# Reading a minibinder's interface with a DNA repair methyltransferase

The binder covered a surface made of a helix face, its neighbouring loops and the C-terminal tail of a bacterial methylated-DNA--[protein]-cysteine S-methyltransferase.

Target sequence: MAAGFALFDTAIGRCGIGWSADGVVNAVRLPEESDEQTGAFIAHGAAESVPPETIQRVIDAVVALTDGTNLQDDLTWVVLDMNGLTDFQRAVYEVARRIPPGHTRTYGEVAHEIGLPGSARAVGRALGENPFPPVVPCHRVTAANGRTGGFSATGGVQTKMRLLAIEQAVLGLW

Starting binder, 65 residues: RKLASIKDVTARLKEVEGVDEIDIIAFPGELFFFFPHKGQTMVFPFLYEGDPNDPDTKADVSKYQ

The target's helix offered greasy M161 beside polar Q158 and charged R162. Its loops presented T104, T142 and R147, and its tail ended in L173 and W174. All structures and binding outcomes here were computed, not measured. Each mutant was built on, and compared with, the best design so far, called the template.

## 1. R12L and P36L

Binder R12, in the first helix, lay against target L173 and W174 and hydrogen-bonded to the L173 backbone. Binder P36, in strand 3, had no lasting target contact. The R12L/P36L form was predicted to grip the target far less tightly. It could not be placed reliably on the target, so neither swap could be singled out.

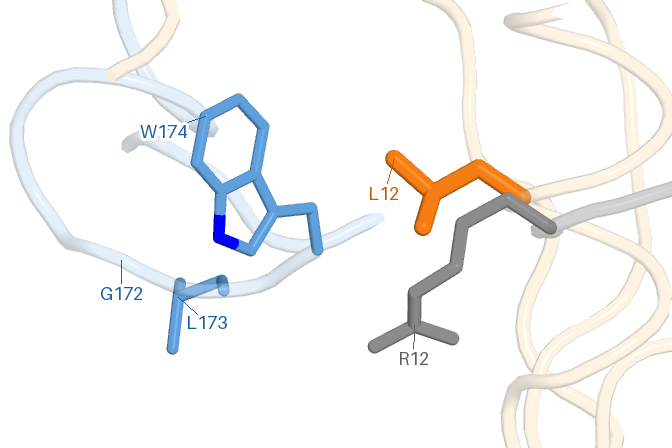
R12L near target G172, L173 and W174, with the old side chain gray, the new one orange and target residues blue. These views use one predicted model apiece and draw its polar contacts as dashes; the text goes by what most predictions agree on, which may be fewer bonds.

## 2. V9F

Binder V9, also in the first helix, rested against target W174. The V9F variant was expected to keep about the template's affinity. F9 found no stable partner, and binder R12 and F44 lost their packing against target W174 and L173, respectively. This template apparently tolerated some loosening around the tail.

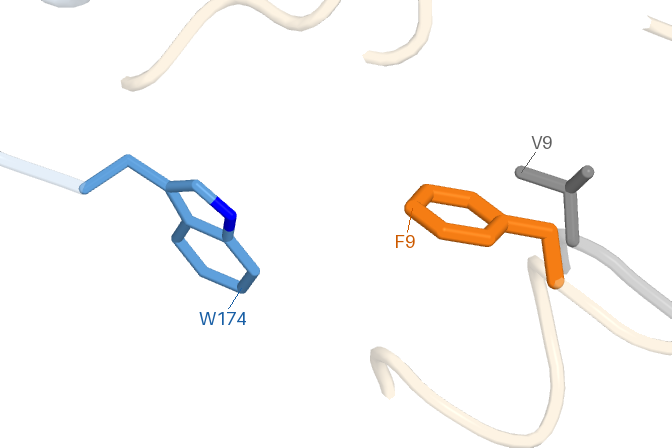
V9F beside target W174.

## 3. R12K and F34L

Binder R12 held the target's tail, while F34, in strand 3, covered target G146, R147, T148 and M161. The R12K/F34L variant's predicted engagement intensified, and it became the template. K12 kept only target W174, and L34 kept T148 and M161. Binder F27 traded target V157 for M161. A smaller side chain at 34 may have let the sheet settle better, though the two swaps were not separated.

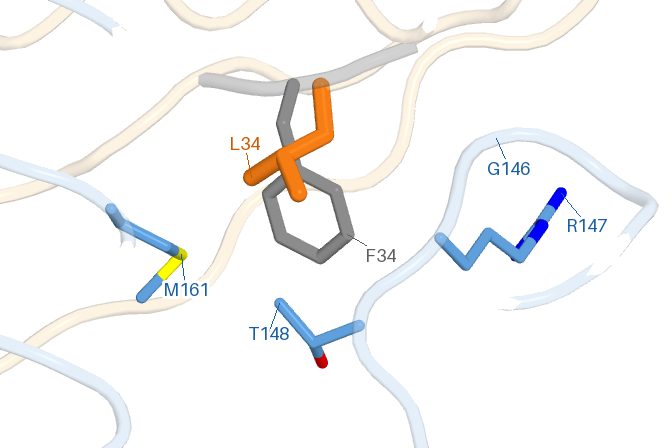
F34L among target G146, R147, T148 and M161.

## 4. E30D and F32D

In strand 3, binder E30 hydrogen-bonded to target Q158 and formed a salt bridge with R162, while binder F32 lay across both and M161. The E30D/F32D variant's modelled grip was far looser than before. No dependable bound arrangement emerged. Plausibly, the shorter acid at 30 reached poorly, and a charge at 32 was costly to bury against methionine.

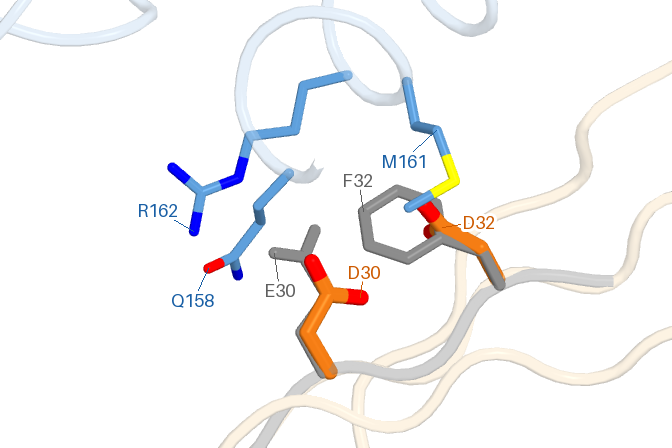
F32D and E30D laid onto the earlier design's pose, with target Q158, M161 and R162.

## 5. E21S and F32Y

Binder E21, in a loop, formed a salt bridge with target R147, and binder F32 spanned target Q158, M161 and R162. Together, E21S and F32Y produced looser predicted binding. S21 made no lasting contact, and neither Y32 nor binder E30 rested against target R162 any longer. The missing charge pair, the added hydroxyl or both could have been responsible.

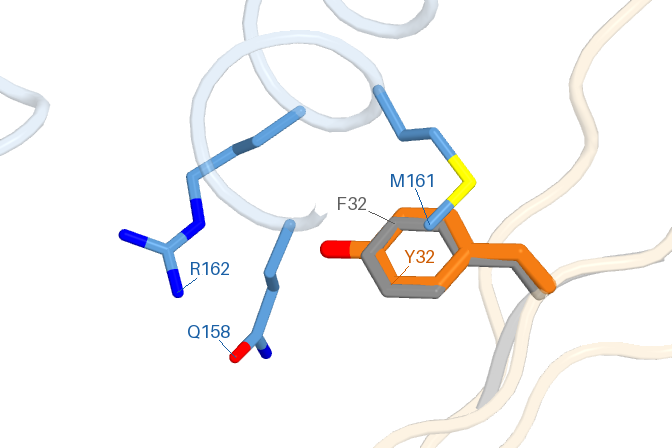
F32Y with target Q158, M161 and R162.

## 6. D23L and E30Q

Binder D23, in strand 2, and E30 formed salt bridges with target R147 and R162, respectively. The D23L/E30Q form was computed to hold the target far less tightly. L23 still touched R147 and Q30 still hydrogen-bonded to target Q158, but both bridges were gone. This suggested that the arginines favored an opposite charge over mere contact.

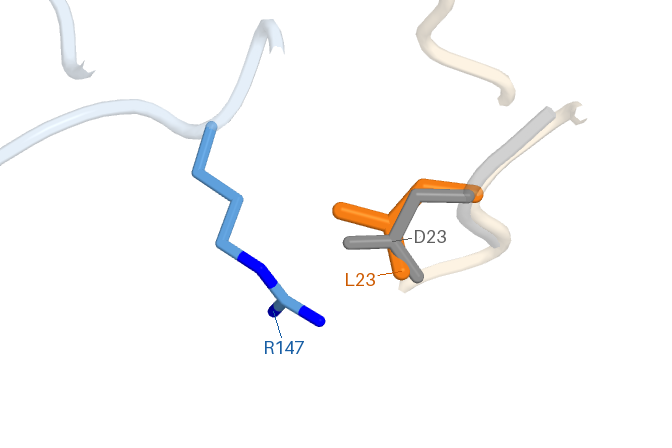
D23L beside target R147.

## 7. F32M and T41L

Binder F32 covered the target helix around M161. Binder T41, in strand 4, made backbone hydrogen bonds to target T104 and Q168, plus a hydrogen bond to T142. The F32M/T41L variant was predicted to lose affinity. M32 reached only M161. L41 touched target T142 and G146 but kept only the bond to Q168. Losing the broad ring, the threonine hydroxyl or both probably explained the decline.

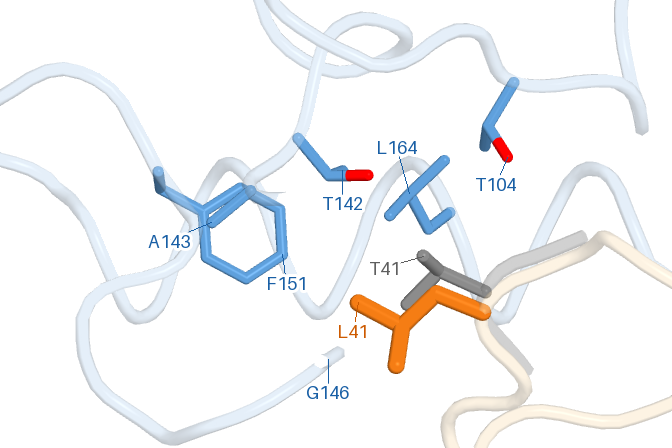
T41L among target T104, T142, G146 and their neighbours.

## 8. P36D

In this template, binder P36 leaned on target N145. The P36D variant's modelled engagement faded. D36 still met N145, but binder V9 and K12 let go of target W174, which met binder M42 and F44 instead. Proline restricts the backbone, so its removal may have disturbed the fit well beyond the swap.

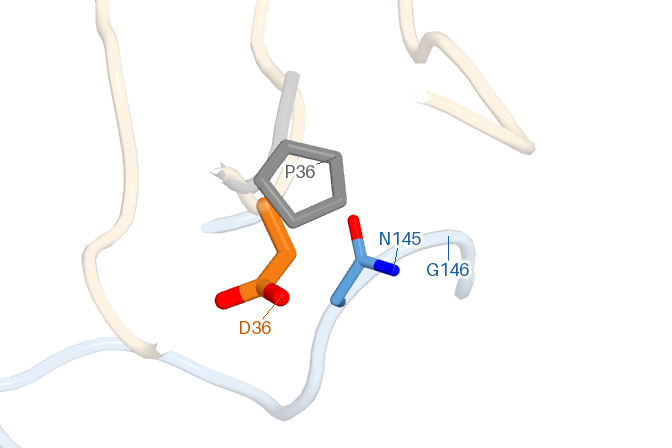
P36D near target N145 and G146.

## 9. A4V and P36N

Binder A4, in strand 1, grazed target W174, and binder P36 touched target N145. The A4V/P36N variant's predicted grip was looser than before. The binder shifted, and neither new residue held a contact. Binder V9 and K12 again lost W174, an echo of P36D that pointed toward the missing proline.

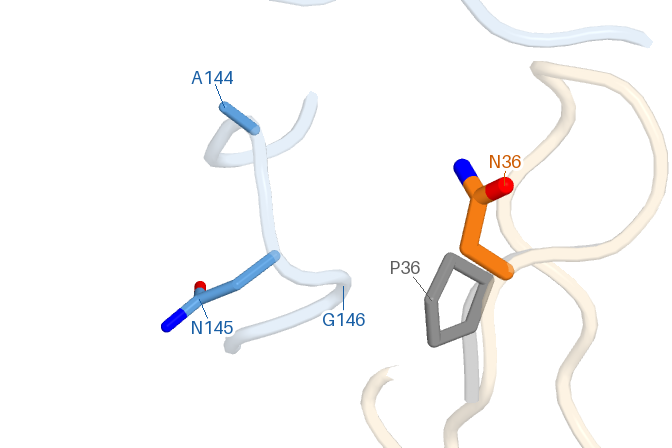
P36N near target A144, N145 and G146.

## 10. A4V and L34I

Binder A4 only brushed target W174, while binder L34 sat on target T148 and M161. A4V with L34I produced tighter predicted binding, and both were carried into the template. V4 and binder Q65 now lay against W174, and I34 met target G146 and M161. Beta-branched residues suit strands, so either swap may have steadied the sheet. The result also strengthened suspicion of P36N in the previous mutant.

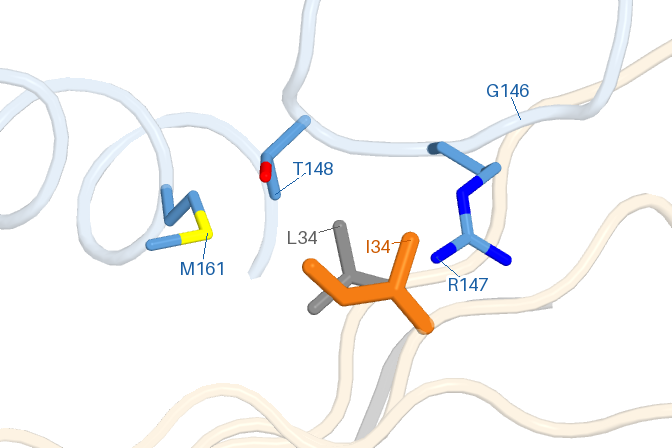
L34I among target G146, R147, T148 and M161.

## 11. P45L

Binder P45, in strand 4, rested on target A165. The P45L form was predicted to grip more tightly and became the template. L45 only skimmed target R162 and A165, so direct packing did not explain the gain. Binder Q65 gained a backbone hydrogen bond with target G172, while binder V4 and Y64 lost some tail contacts. Removing this proline may have relaxed the strand.

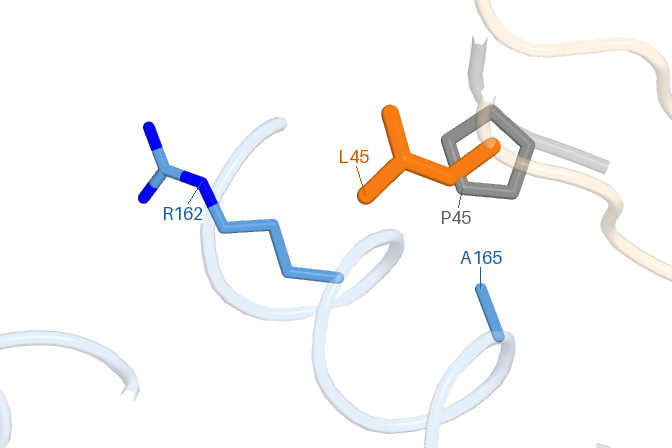
P45L near target R162 and A165.

## 12. K12N and F27W

Binder K12 now hydrogen-bonded to the target's L173 backbone and touched W174. Binder F27, in strand 2, lay on target Q158 and M161. The K12N/F27W variant was expected to lose a great deal of affinity. W27 kept the same partners, but N12 lost the hydrogen bond, and binder Y64 and Q65 each lost a backbone bond to the tail. Asparagine was perhaps too short, or tryptophan too bulky.

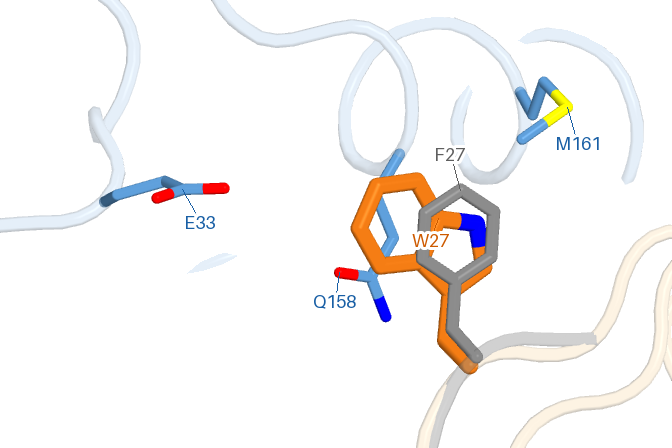
F27W with target E33, Q158 and M161.

## 13. V9F

Binder V9 still rested against target W174 when V9F was repeated on the newer template. Predicted engagement faded sharply. F9 again found no partner, binder K2 and K12 lost W174, and K12 lost its bond to target L173. W174 met binder M42 and F44 instead. The intervening swaps may have left less room to accommodate a ring, making a once neutral change costly.

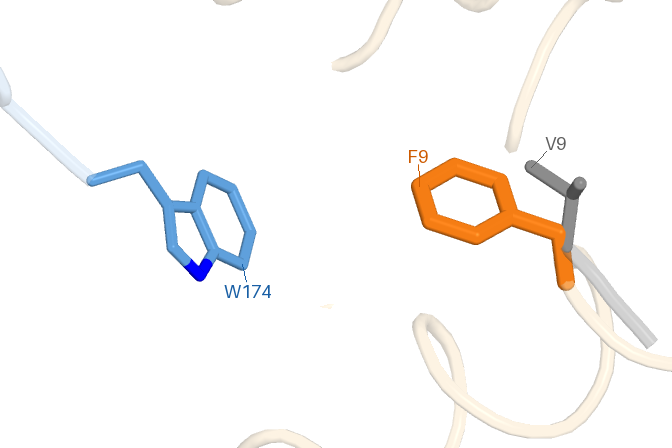
V9F beside target W174.

## 14. M42E and F46Y

In strand 4, binder M42 and F46 lay against target Q168 and W174, respectively. The M42E/F46Y variant's computed grip was far looser than before. E42 hardly reached Q168, and Y46 exchanged packing for a hydrogen bond to W174. Binder K12 and Y64 lost their hydrogen bonds to the tail. Added polarity probably suited at least one of these sites poorly.

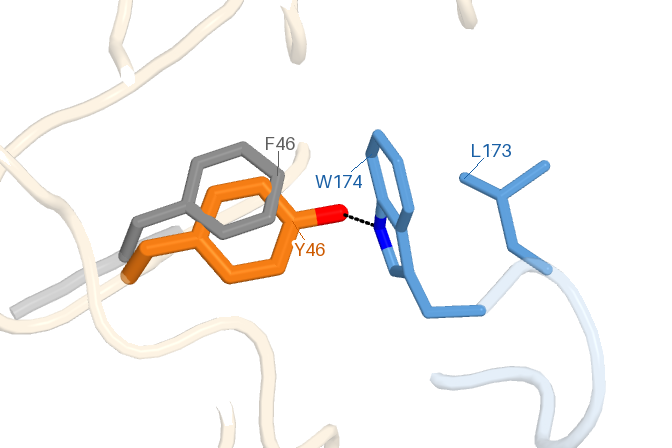
F46Y near target L173 and W174.

## 15. Q40L and Q65R

Binder Q40, in strand 4, touched target H103 and hydrogen-bonded to the T104 backbone. The binder's terminal Q65 touched target W174 and shared a backbone bond with G172. Q40L with Q65R produced looser predicted binding. L40 kept H103 but lost the hydrogen bond, and R65 left the tail and sat near target R162. The lost bonds and repulsion between arginines were plausible causes.

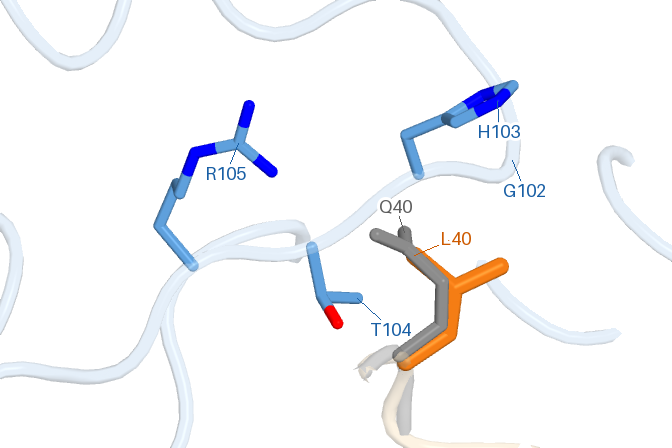
Q40L beside target G102, H103, T104 and R105.

## 16. F32L and V61M

Binder F32 spanned target Q158, M161 and R162, and binder V61, in a loop, touched target W174. The F32L/V61M form was modelled as gripping far less tightly. L32 reached only M161, and M61 held no contact. W174 moved from binder K2 and V9 toward binder L13, V16 and F44. Reduced helix coverage and a displaced tail may both have contributed.

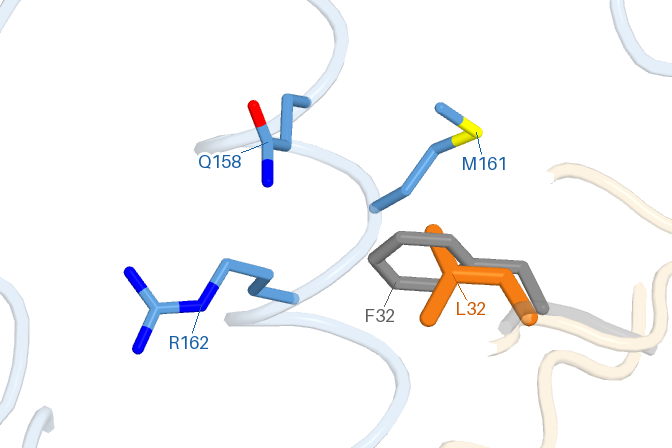
F32L with target Q158, M161 and R162.

## 17. Q40N and Q65R

Binder Q40 engaged target H103 and T104, and binder Q65 held target G172 and W174. The Q40N/Q65R variant was predicted to lose much of its affinity. N40 preserved both interactions, but R65 merely brushed target A169 and V170, and binder K2, K12 and Y64 lost tail contacts. Q65R, shared with mutant 15, was the likelier cause, although it was never tested alone.

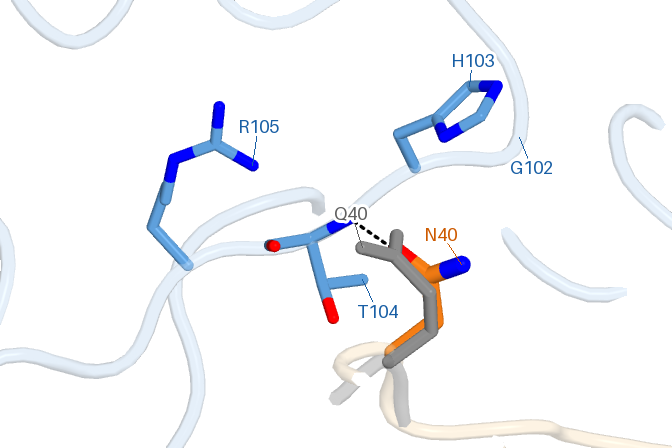
Q40N beside target G102, H103, T104 and R105.

## 18. T41L and F46W

Binder T41 hydrogen-bonded to target T142 and made backbone bonds to T104 and Q168, while binder F46 lay against target W174. The T41L/F46W variant's predicted engagement fell steeply. L41 kept everything except the bond to T142. W46 still touched W174, but binder K12 and Y64 lost their hydrogen bonds to the tail. The missing hydroxyl, crowding by the larger ring or both may have been responsible.

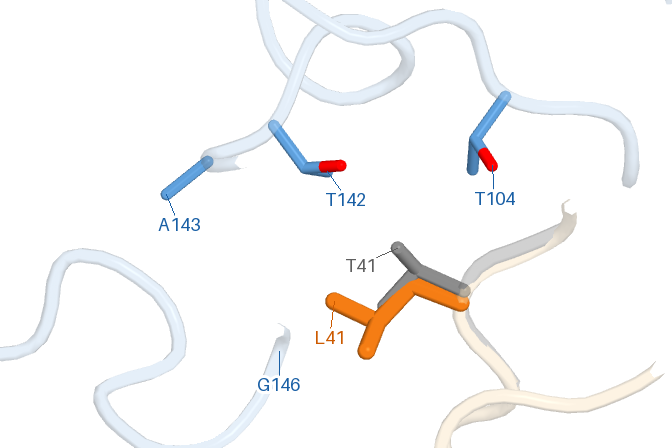
T41L among target T104, T142, A143 and G146.

## What this target wanted from a binder

The best design was mutant 11, which carried A4V, R12K, F34I and P45L and was predicted to bind far better than the start.

Final sequence: RKLVSIKDVTAKLKEVEGVDEIDIIAFPGELFFIFPHKGQTMVFLFLYEGDPNDPDTKADVSKYQ

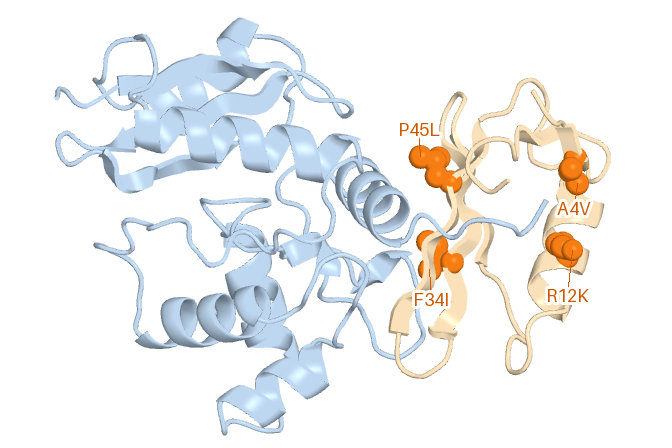
The final complex, with the target pale blue, the binder pale orange and side chains that differ from the start as orange spheres.

Over target M161, the predictions favored a hydrophobic sheet face made of binder F27, F32, I34 and V43. Every mutant that replaced F32 fared worse, although each carried a second swap. Aliphatic residues at 34 accompanied gains. Beside this patch, the models favored acids at binder 21, 23 and 30, facing target R147 and R162.

Along the target's loops, the predictions favored hydrogen bonds from binder Q40 and T41 to target T104 and T142. Proline depended on its setting: it was preferred at binder 36, whereas leucine did better at 45.

At the tail, the favored design surrounded target W174 with binder K2, V9, K12, F46, V61, Y64 and Q65, and hydrogen-bonded to the backbone of target G172 and L173. The predictions argued against extra bulk at binder 9 in this design. Less directly, through paired swaps, they discouraged enlarging 46 or 61, placing arginine at 65, putting leucine at 41 and neutralizing the acids.